Q: The target is the Microbotryum protein BZ3500_MvSof-1268-A1-R1_Chr1-3g01718.

Target sequence: MLMGSLDCLSHGLKLPATAQLVYCSGQIHSENGPGGTVVVQGSTADKTKMIIGNLEKVLKAGGSSLTQLVKVNIYITSFDFFGEMNEIYNELIPNPKPPRTCVCVKDLPFGAQIEIECTGWTED

Starting antibody Fv, numbered sequentially along each chain: VH: QVQLQQSGAELAKPGASVNLSCKASGYTFTSHYLHWVKQRPGQGLEWIGYINTGSGFISYNQQFKDKATLTADKSSSTAYMQLSRLTYEDSSVYYCARQLKSKTGPLSPLDVWGTGTTVTVSS VL: DVLMTQIPLSLPVSLGDQASISCRSSQNLTLSEILKSLEWYLQKPGQSPKLLIYKISNRASGVPDRFSGSGSGTDFTLKISRVEAEDLGVYYCFQGLFTPYTFGSGTKLEIK

In silico complex, binder last:
Amino acid sequence: MLMGSLDCLSHGLKLPATAQLVYCSGQIHSENGPGGTVVVQGSTADKTKMIIGNLEKVLKAGGSSLTQLVKVNIYITSFDFFGEMNEIYNELIPNPKPPRTCVCVKDLPFGAQIEIECTGWTED
Amino acid sequence: QVQLQQSGAELAKPGASVNLSCKASGYTFTSHYLHWVKQRPGQGLEWIGYINTGSGFISYNQQFKDKATLTADKSSSTAYMQLSRLTYEDSSVYYCARQLKSKTGPLSPLDVWGTGTTVTVSS
Amino acid sequence: DVLMTQIPLSLPVSLGDQASISCRSSQNLTLSEILKSLEWYLQKPGQSPKLLIYKISNRASGVPDRFSGSGSGTDFTLKISRVEAEDLGVYYCFQGLFTPYTFGSGTKLEIK
């Protein structure tokens, strides 16, 4: 059950008692390759796409999906990134949007500009 | 029927500006993205940028950031692209195209293209 | 920028032939289930481009089943099983994953 909404979020979510939770570590705009972890270069849009793609992989490994999000937390190092990040978020995250928090922090690992963590649900 | 009707041919002198229009019909204008694409005579396609006609967010190809200005008028369901400080290199056909927003998932294609507007820059 | 290389640039055929067009990208275009973007467009002479294939292998509405798309990573292929006269024109691959979005240089399908 969703409780009120904005374009990029719902104010709350209620789950049935039978739901299982999938907790995902925060993801930054990086990928793993033969030479190790690489931070993706490019626009804020490209970085946001990489992060959400990484979250999708983690959710699916846990039997969940981007359509089964409970809560999303967004950490950025400057609000200059917010508009473009939010545009991509709204494109990639399915409706109805989950509850979301976004805060500006001093620094992120590996000099990342954006980190997103989430919790998903499943009944498997 | 979804349609994108573009304005007629433009003849302009170097240094001038032109304003190209793309009128949408047959769908909810503010629920989709609208892209602009350049095609020089006898050549391939170049992506210029897009506008979210609902939010007003704009993404430009860096090569066009100082050349093109994208706007939209929600009341007339019309998108505009102004080309400024025209040069002979700006002589091209310019297309608008809708990015499909569908349940097939994100990163949807450019599913409907406009009729194209020819811009000719000459002395 | 993601470079999209099409081979061949010109593809002369006889009607009824099978045709195959290659598109290679300078970056991986199939990063995840939601992060994949590879389209094919056909531009017939004097017309606007039209969508044929989206997300690598999905035919757009009204596109005949003689058109098929395949590939992953950086290598993608468009195939036409039996070329008809209405298939002639220039084919472009396109990626909308990394900004700026880019088209291939085009492949002209033409009669021998």
């Amino acid at each position: 059950m969703l409780m009120g909404s904005l374009d990029c979020l719902s104010h709350g979510l209620k789950l049935p008692a039978t739901a299982q939770l999938v907790y995902c570590s925060g993801q930054i705009h990086s990928e793993n390759g033969p030479g190790g972890t690489v931070v993706v270069q490019g626009s804020t849009a490209d970085k946001t796409k990489m992060i959400i793609g990484n979250l999708e992989k983690v959710l699916k490994a846990g039997g969940s999906s981007l359509t089964q999000l409970v809560k999303v937390n967004i950490y950025i190092t400057s609000f200059d990134f917010f508009g473009e990040m939010n545009e991509i978020y709204n494109e990639l995250i399915p409706n109805p949007k989950p509850p979301r928090t976004c805060v500006c922090v001093k620094d992120l690992p590996f000099g990342a500009q954006i980190e997103i963590e989430c919790t998903g649900w499943t009944e498997d | 029927q979804v349609q994108l009707q573009q304005s007629g041919a433009e003849l302009a002198k170097p240094g001038a500006s032109v304003n190209l229009s793309c009128k949408a019909s047959g769908y909810t204008f503010t629920s989709h993205y609208l892209h602009w694409v350049k095609q020089r005579p006898g050549q391939g396609l170049e992506w210029i940028g897009y506008i979210n006609t609902g939010s007003g967010f704009i993404s430009y190809n860096q090569q066009f950031k100082d050349k093109a200005t994208l706007t939209a008028d929600k009341s007339s369901s019309t998108a505009y692209m102004q080309l400024s400080r025209l040069t002979y290199e700006d002589s091209s056909v310019y297309y608008c195209a809708r990015q499909l927003k569908s349940k097939t998932g994100p990163l949807s294609p450019l599913d409907v293209w406009g009729t194209g507007t020819t811009v000719t820059v000459s002395s | 920028d993601v470079l999209m290389t099409q081979i061949p640039l010109s593809l002369p055929v006889s009607l009824g032939d099978q045709a195959s067009i290659s598109c290679r990208s300078s970056q991986n275009l199939t990063l995840s289930e939601i992060l994949k973007s590879l389209e094919w467009y056909l531009q017939k002479p004097g017309q606007s481009p039209k969508l044929l294939i989206y997300k690598i292998s999905n035919r757009a509405s009204g596109v005949p089943d003689r058109f098929s798309g395949s590939g992953s990573g950086t290598d993608f292929t468009l195939k036409i099983s039996r070329v008809e006269a209405e298939d002639l024109g220039v084919y472009y691959c396109f990626q909308g994953l990394f900004t700026p979005y880019t088209f291939g240089s085009g492949t002209k399908l033409e009669i021998k």

A: Every structure and outcome here comes from computation, and none from measurement.

Q: Is light L97S favourable or unfavourable for binding?

A: Strongly unfavourable, by prediction. Light L97, in CDR-L3, hydrogen bonds through its backbone to target K49, but with serine the model cannot place the antibody reliably. Serine has the same backbone, so that bond alone does not explain the loss; leucine may support the loop's shape. Leucine stays.

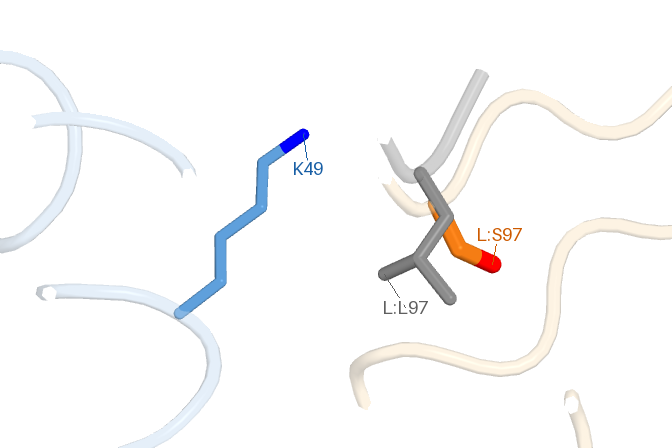
Light L97S near target K49, with the old side chain gray, the new one orange and target residues blue. The close-ups each come from a single predicted structure, whose polar contacts are dashed; the text follows the consensus of the predictions, so the two can differ.

Q: After light F98W, does the antibody bind more or less avidly?

A: More avidly, the prediction says. Both rings at this CDR-L3 position rest against target D46, and elsewhere heavy Y33 gains packing with target E87. The larger ring may fit the surface better, though the contacts show little local difference. The edit enters the working design.

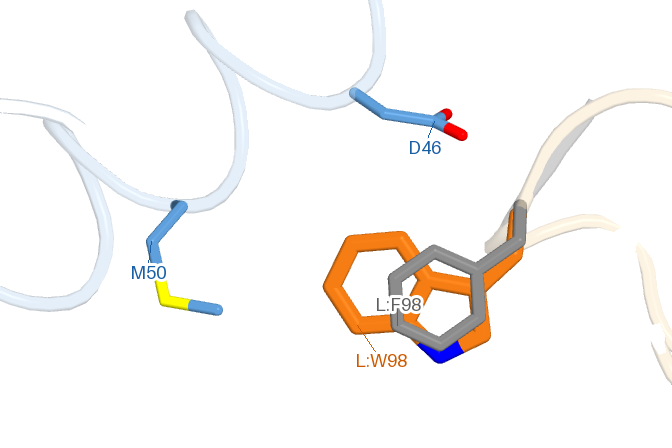
Light F98W with target D46 and M50.

Q: What's the verdict on light L35D?

A: Unfavourable, with much weaker predicted binding. Light L35, in CDR-L1, lies against K49 and G53 on a target helix, and aspartate leaves no dependable model of the complex. Glycine exposes a surface that a nonpolar side chain can cover, so a short, charged one probably suits it poorly, even near a lysine. The edit is dropped.

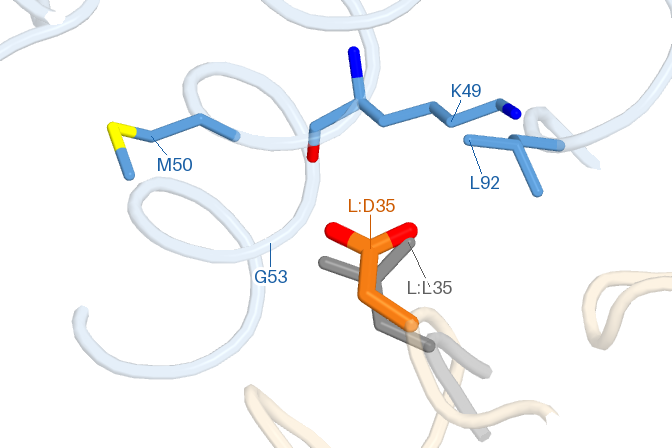
Light L35D among target K49, M50, G53 and L92.

Q: If we make heavy N52D, do we lose affinity?

A: Yes, predicted affinity falls. Heavy N52, in CDR-H2, touches target E87 and hydrogen bonds to it. Aspartate keeps the touch but replaces the donor with a negative charge beside another, which likely explains the decline. Light L35 also loses contact with target G53. Asparagine stays.

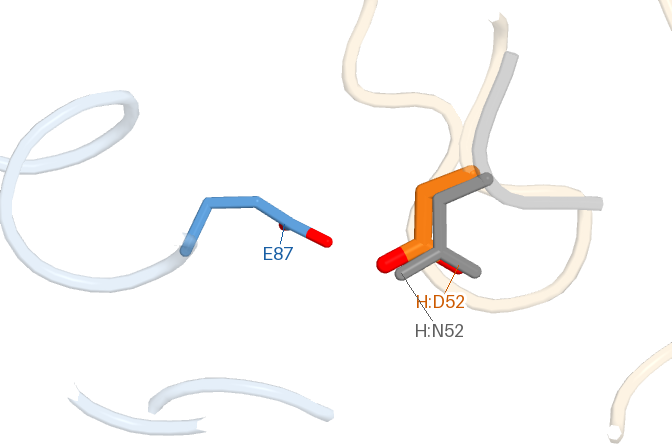
Heavy N52D beside target E87.

Q: What happens to binding when the antibody carries light L31Y?

A: It is predicted to improve. In the working design, this CDR-L1 leucine only grazes target K57. Tyrosine lies along the target helix at M50, G53, N54 and K57, with a hydrogen bond to N54 and a backbone one to K57. A broad ring with a polar tip seems to suit this partly polar surface. The edit is kept alongside light W98.

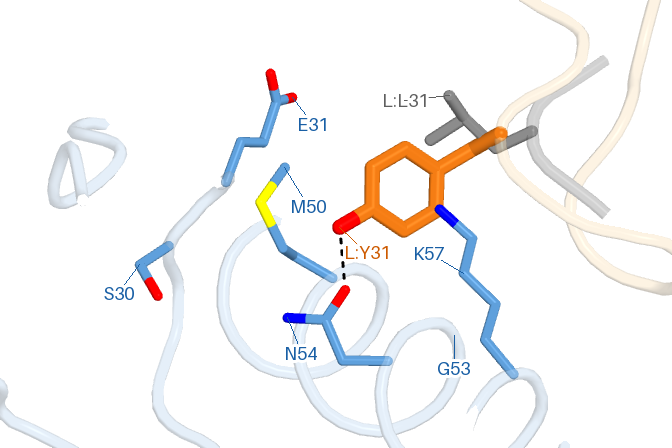
Light L31Y with target M50, G53, N54 and K57.

Q: Would light I34M be favourable or unfavourable?

A: Neither; it looks neutral in the prediction. Light I34, in CDR-L1, makes a backbone hydrogen bond to target E56 and nestles against target E56, L66 and L92. Methionine keeps the bond and the leucine contacts but gives up packing with E56. One nonpolar side chain apparently stands in for another, and the working design is unchanged.

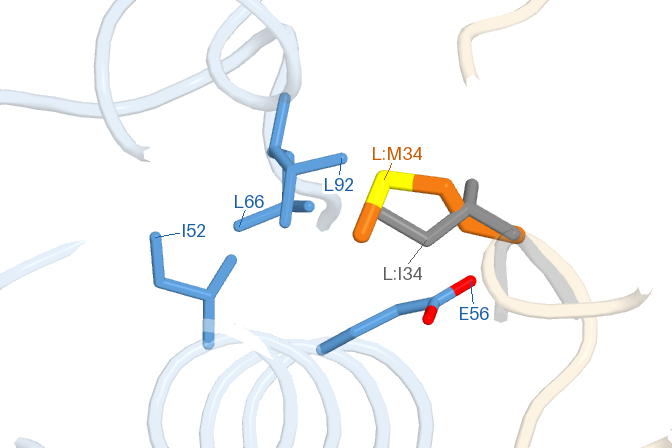
Light I34M near target E56, L66 and L92.

Q: With light L35P, is binding more or less avid?

A: Far less avid, by prediction. Light L35 now covers target K49, G53 and L92, while proline yields no trustworthy bound arrangement. Proline lacks leucine's reach and constrains the backbone. Together with the aspartate result, this suggests that the site needs leucine's shape and nonpolar bulk. Leucine remains.

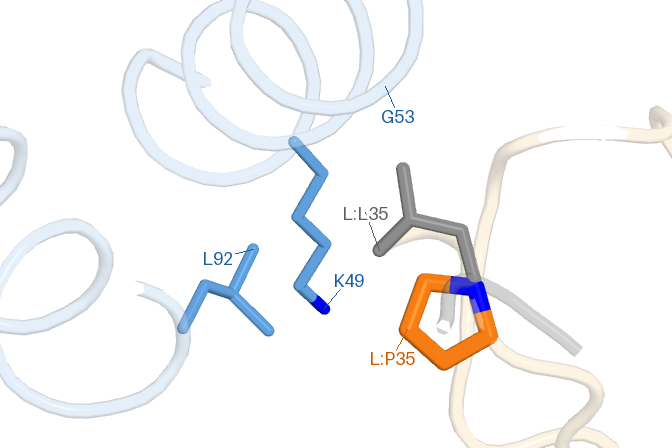
Light L35P with target K49, G53 and L92.

Q: How does heavy N52F fare?

A: Unfavourably, with much weaker predicted binding. Asparagine's hydrogen bond and snug contact with target E87 give way to a glancing touch. Phenylalanine has no side-chain donor for the carboxylate and may be too bulky to settle here. The edit is not kept.

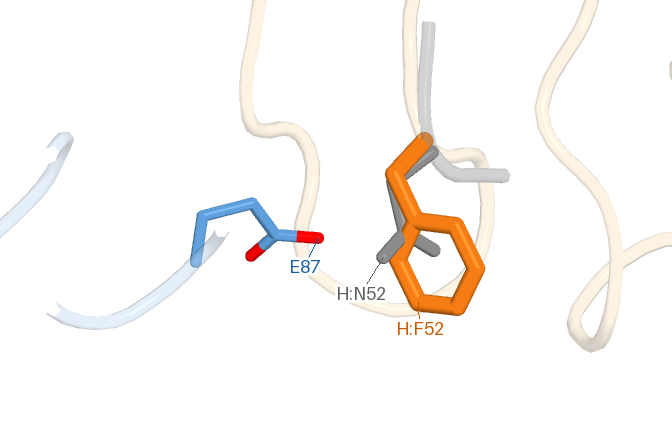
Heavy N52F beside target E87.

Q: Does heavy F57R cost us affinity?

A: No, predicted affinity holds about level. Heavy F57, in CDR-H2, lies over target G83, E84 and E87. Arginine keeps the glutamate contacts, leaves G83 and forms a salt bridge with E87. Heavy Y50 gains a hydrogen bond to that glutamate as heavy Y33 loses its own, and light T99 gains packing with target D46. The gains and losses may cancel. Phenylalanine stays.

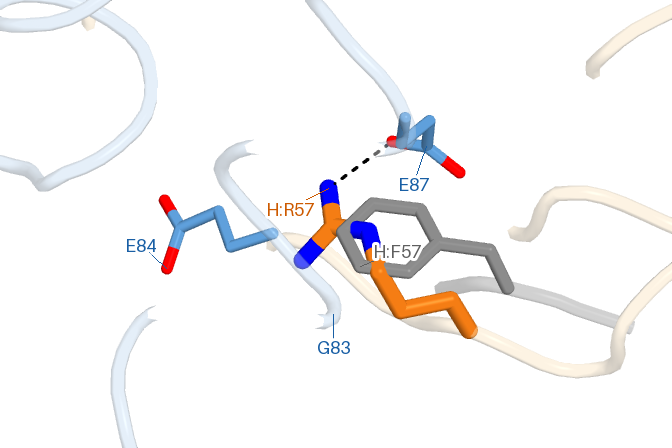
Heavy F57R over target G83, E84 and E87.

Q: What does heavy N52H do to binding?

A: Binding is predicted to deteriorate. Histidine can donate a hydrogen bond, yet here it only brushes target E87, and asparagine's bond is gone. Taken with aspartate and phenylalanine, this suggests that the position needs a donor of the right size and geometry. Asparagine is retained.

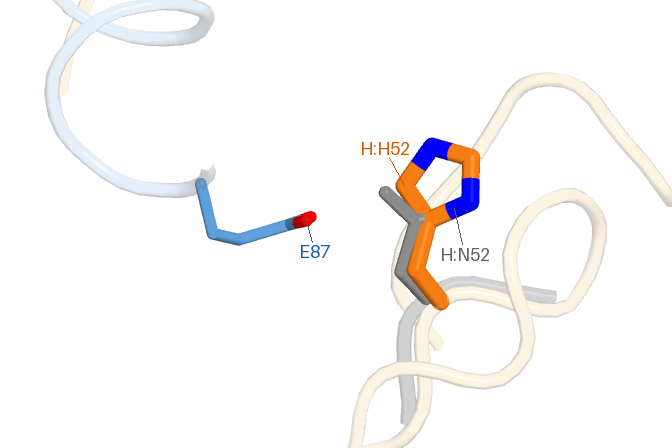
Heavy N52H beside target E87.

Q: Is light I34T favourable or unfavourable?

A: Favourable, as modelled. Threonine gives up isoleucine's packing with target E56, L66 and L92, but keeps the backbone hydrogen bond to E56 and adds one from its side chain. A hydroxyl partner for that carboxylate appears to be worth more than the nonpolar contact. The edit joins light Y31 and W98 in the working design.

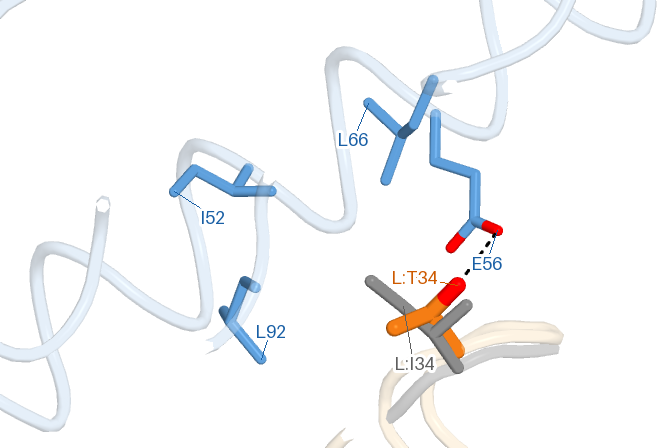
Light I34T near target E56, L66 and L92.

Q: After light T34V, does the antibody bind more or less avidly?

A: Less avidly, in the prediction. Valine is close to threonine in shape, with a methyl replacing the hydroxyl. It keeps the backbone bond and sits against target E56 and L66, but the side-chain hydrogen bond disappears. This points to the hydroxyl, more than small size, as threonine's advantage. Threonine stays.

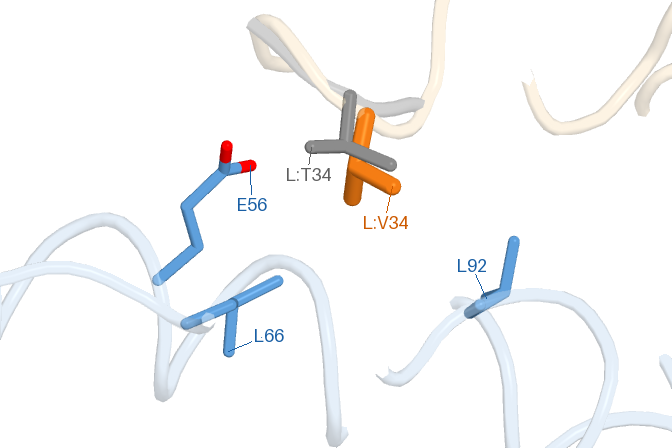
Light T34V near target E56, L66 and L92.

Q: What's the verdict on heavy F57Y?

A: Neutral, with predicted binding about the same. Either ring lies against target E84 and E87, and the added hydroxyl finds no bonding partner on the target. Elsewhere, heavy S55 gains a hydrogen bond to target E87, while light E33 loses packing with target K60. The position seems tolerant, and the working design keeps phenylalanine.

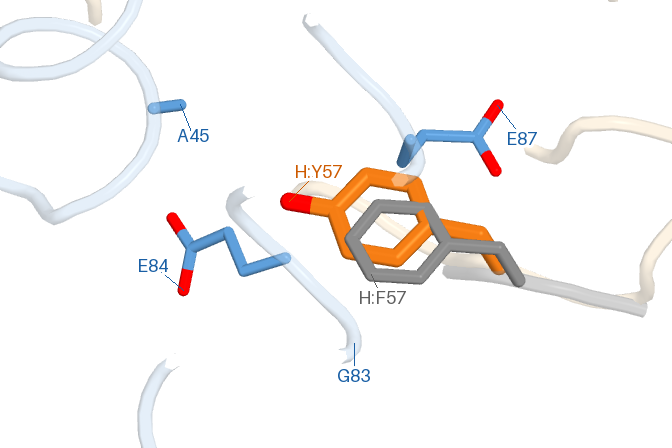
Heavy F57Y with target G83, E84 and E87.

Q: If we make light T34K, do we lose affinity?

A: Yes, modelled affinity drops. Lysine keeps the backbone bond and leans on target E56, but it loses threonine's side-chain hydrogen bond and forms no salt bridge. Light E33 also loses packing with target K60. The long side chain probably cannot bring its charge to the carboxylate, so threonine remains.

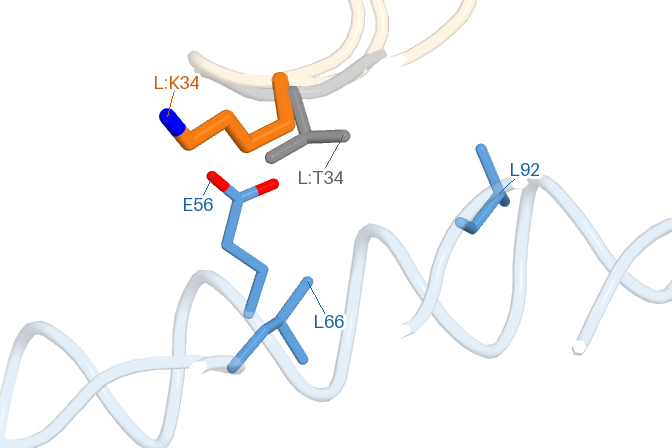
Light T34K near target E56, L66 and L92.

Q: What happens to binding with heavy S55R?

A: It is expected to stay about level. Heavy S55, in CDR-H2, makes only faint contact with target E87 in the working design. Arginine forms a salt bridge there, while light E33 loses packing with target K60. As at heavy 57, an added charge pair may offer little to a glutamate that already has partners. The edit is not carried forward.

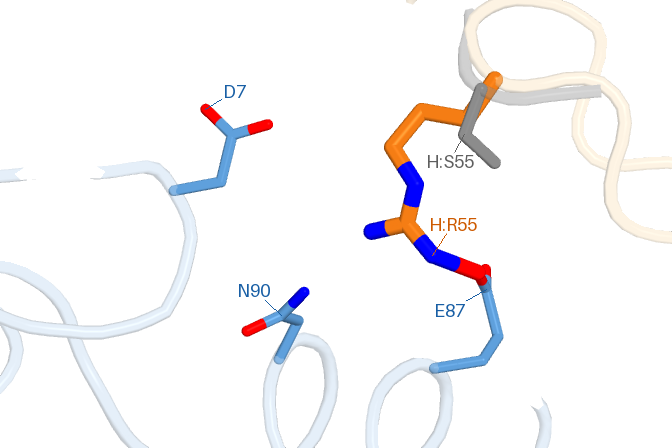
Heavy S55R with target D7, E87 and N90.

Q: Which design comes out best overall?

A: The one with light L31Y, I34T and F98W and an unchanged heavy chain. It is predicted to bind far better than the start, and its interface is modelled with confidence.

Its sequence: VH: QVQLQQSGAELAKPGASVNLSCKASGYTFTSHYLHWVKQRPGQGLEWIGYINTGSGFISYNQQFKDKATLTADKSSSTAYMQLSRLTYEDSSVYYCARQLKSKTGPLSPLDVWGTGTTVTVSS VL: DVLMTQIPLSLPVSLGDQASISCRSSQNLTYSETLKSLEWYLQKPGQSPKLLIYKISNRASGVPDRFSGSGSGTDFTLKISRVEAEDLGVYYCFQGLWTPYTFGSGTKLEIK

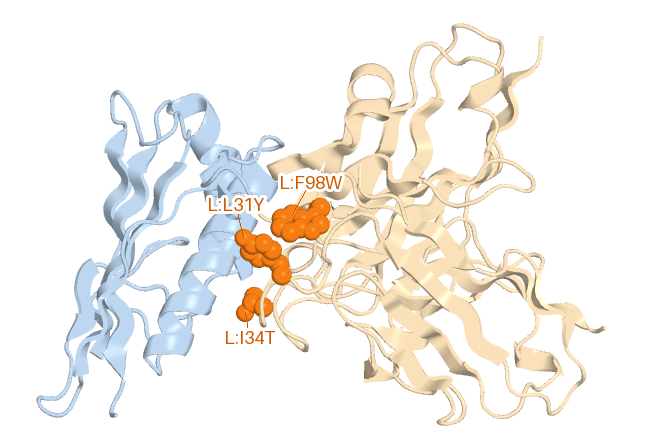
The final complex, with the target pale blue, the antibody pale orange and the side chains that differ from the start as orange spheres.

Q: What does this target want from a binder?

A: The predictions favour close cover of the target helix spanning D46 to K60, with well-placed hydrogen bond donors for the target's glutamates. That means tyrosine at light 31 along the helix, threonine at light 34 for target E56, leucine at light 35 over target K49, G53 and L92, leucine at light 97, and tryptophan at light 98 against target D46. On the neighbouring helix, target E87 is best served by asparagine at heavy 52, while heavy 55 and 57 tolerate the alternatives tried.

Other modelled contacts have not been probed by edits. Heavy Y33 bonds to target E87, and heavy Q99, P106 and L107 engage the patch at target E91 and L92. Light S32 bonds to target E56, light E33 to K60, light T99 to S43 and D46, and light Y101 to K49.

The predictions argue against serine at light 97, aspartate or proline at light 35, an acid or a ring at heavy 52, and giving up the hydroxyl at light 34. Adding positive charge near the target's glutamates brings no predicted gain in these steps, even when a salt bridge forms.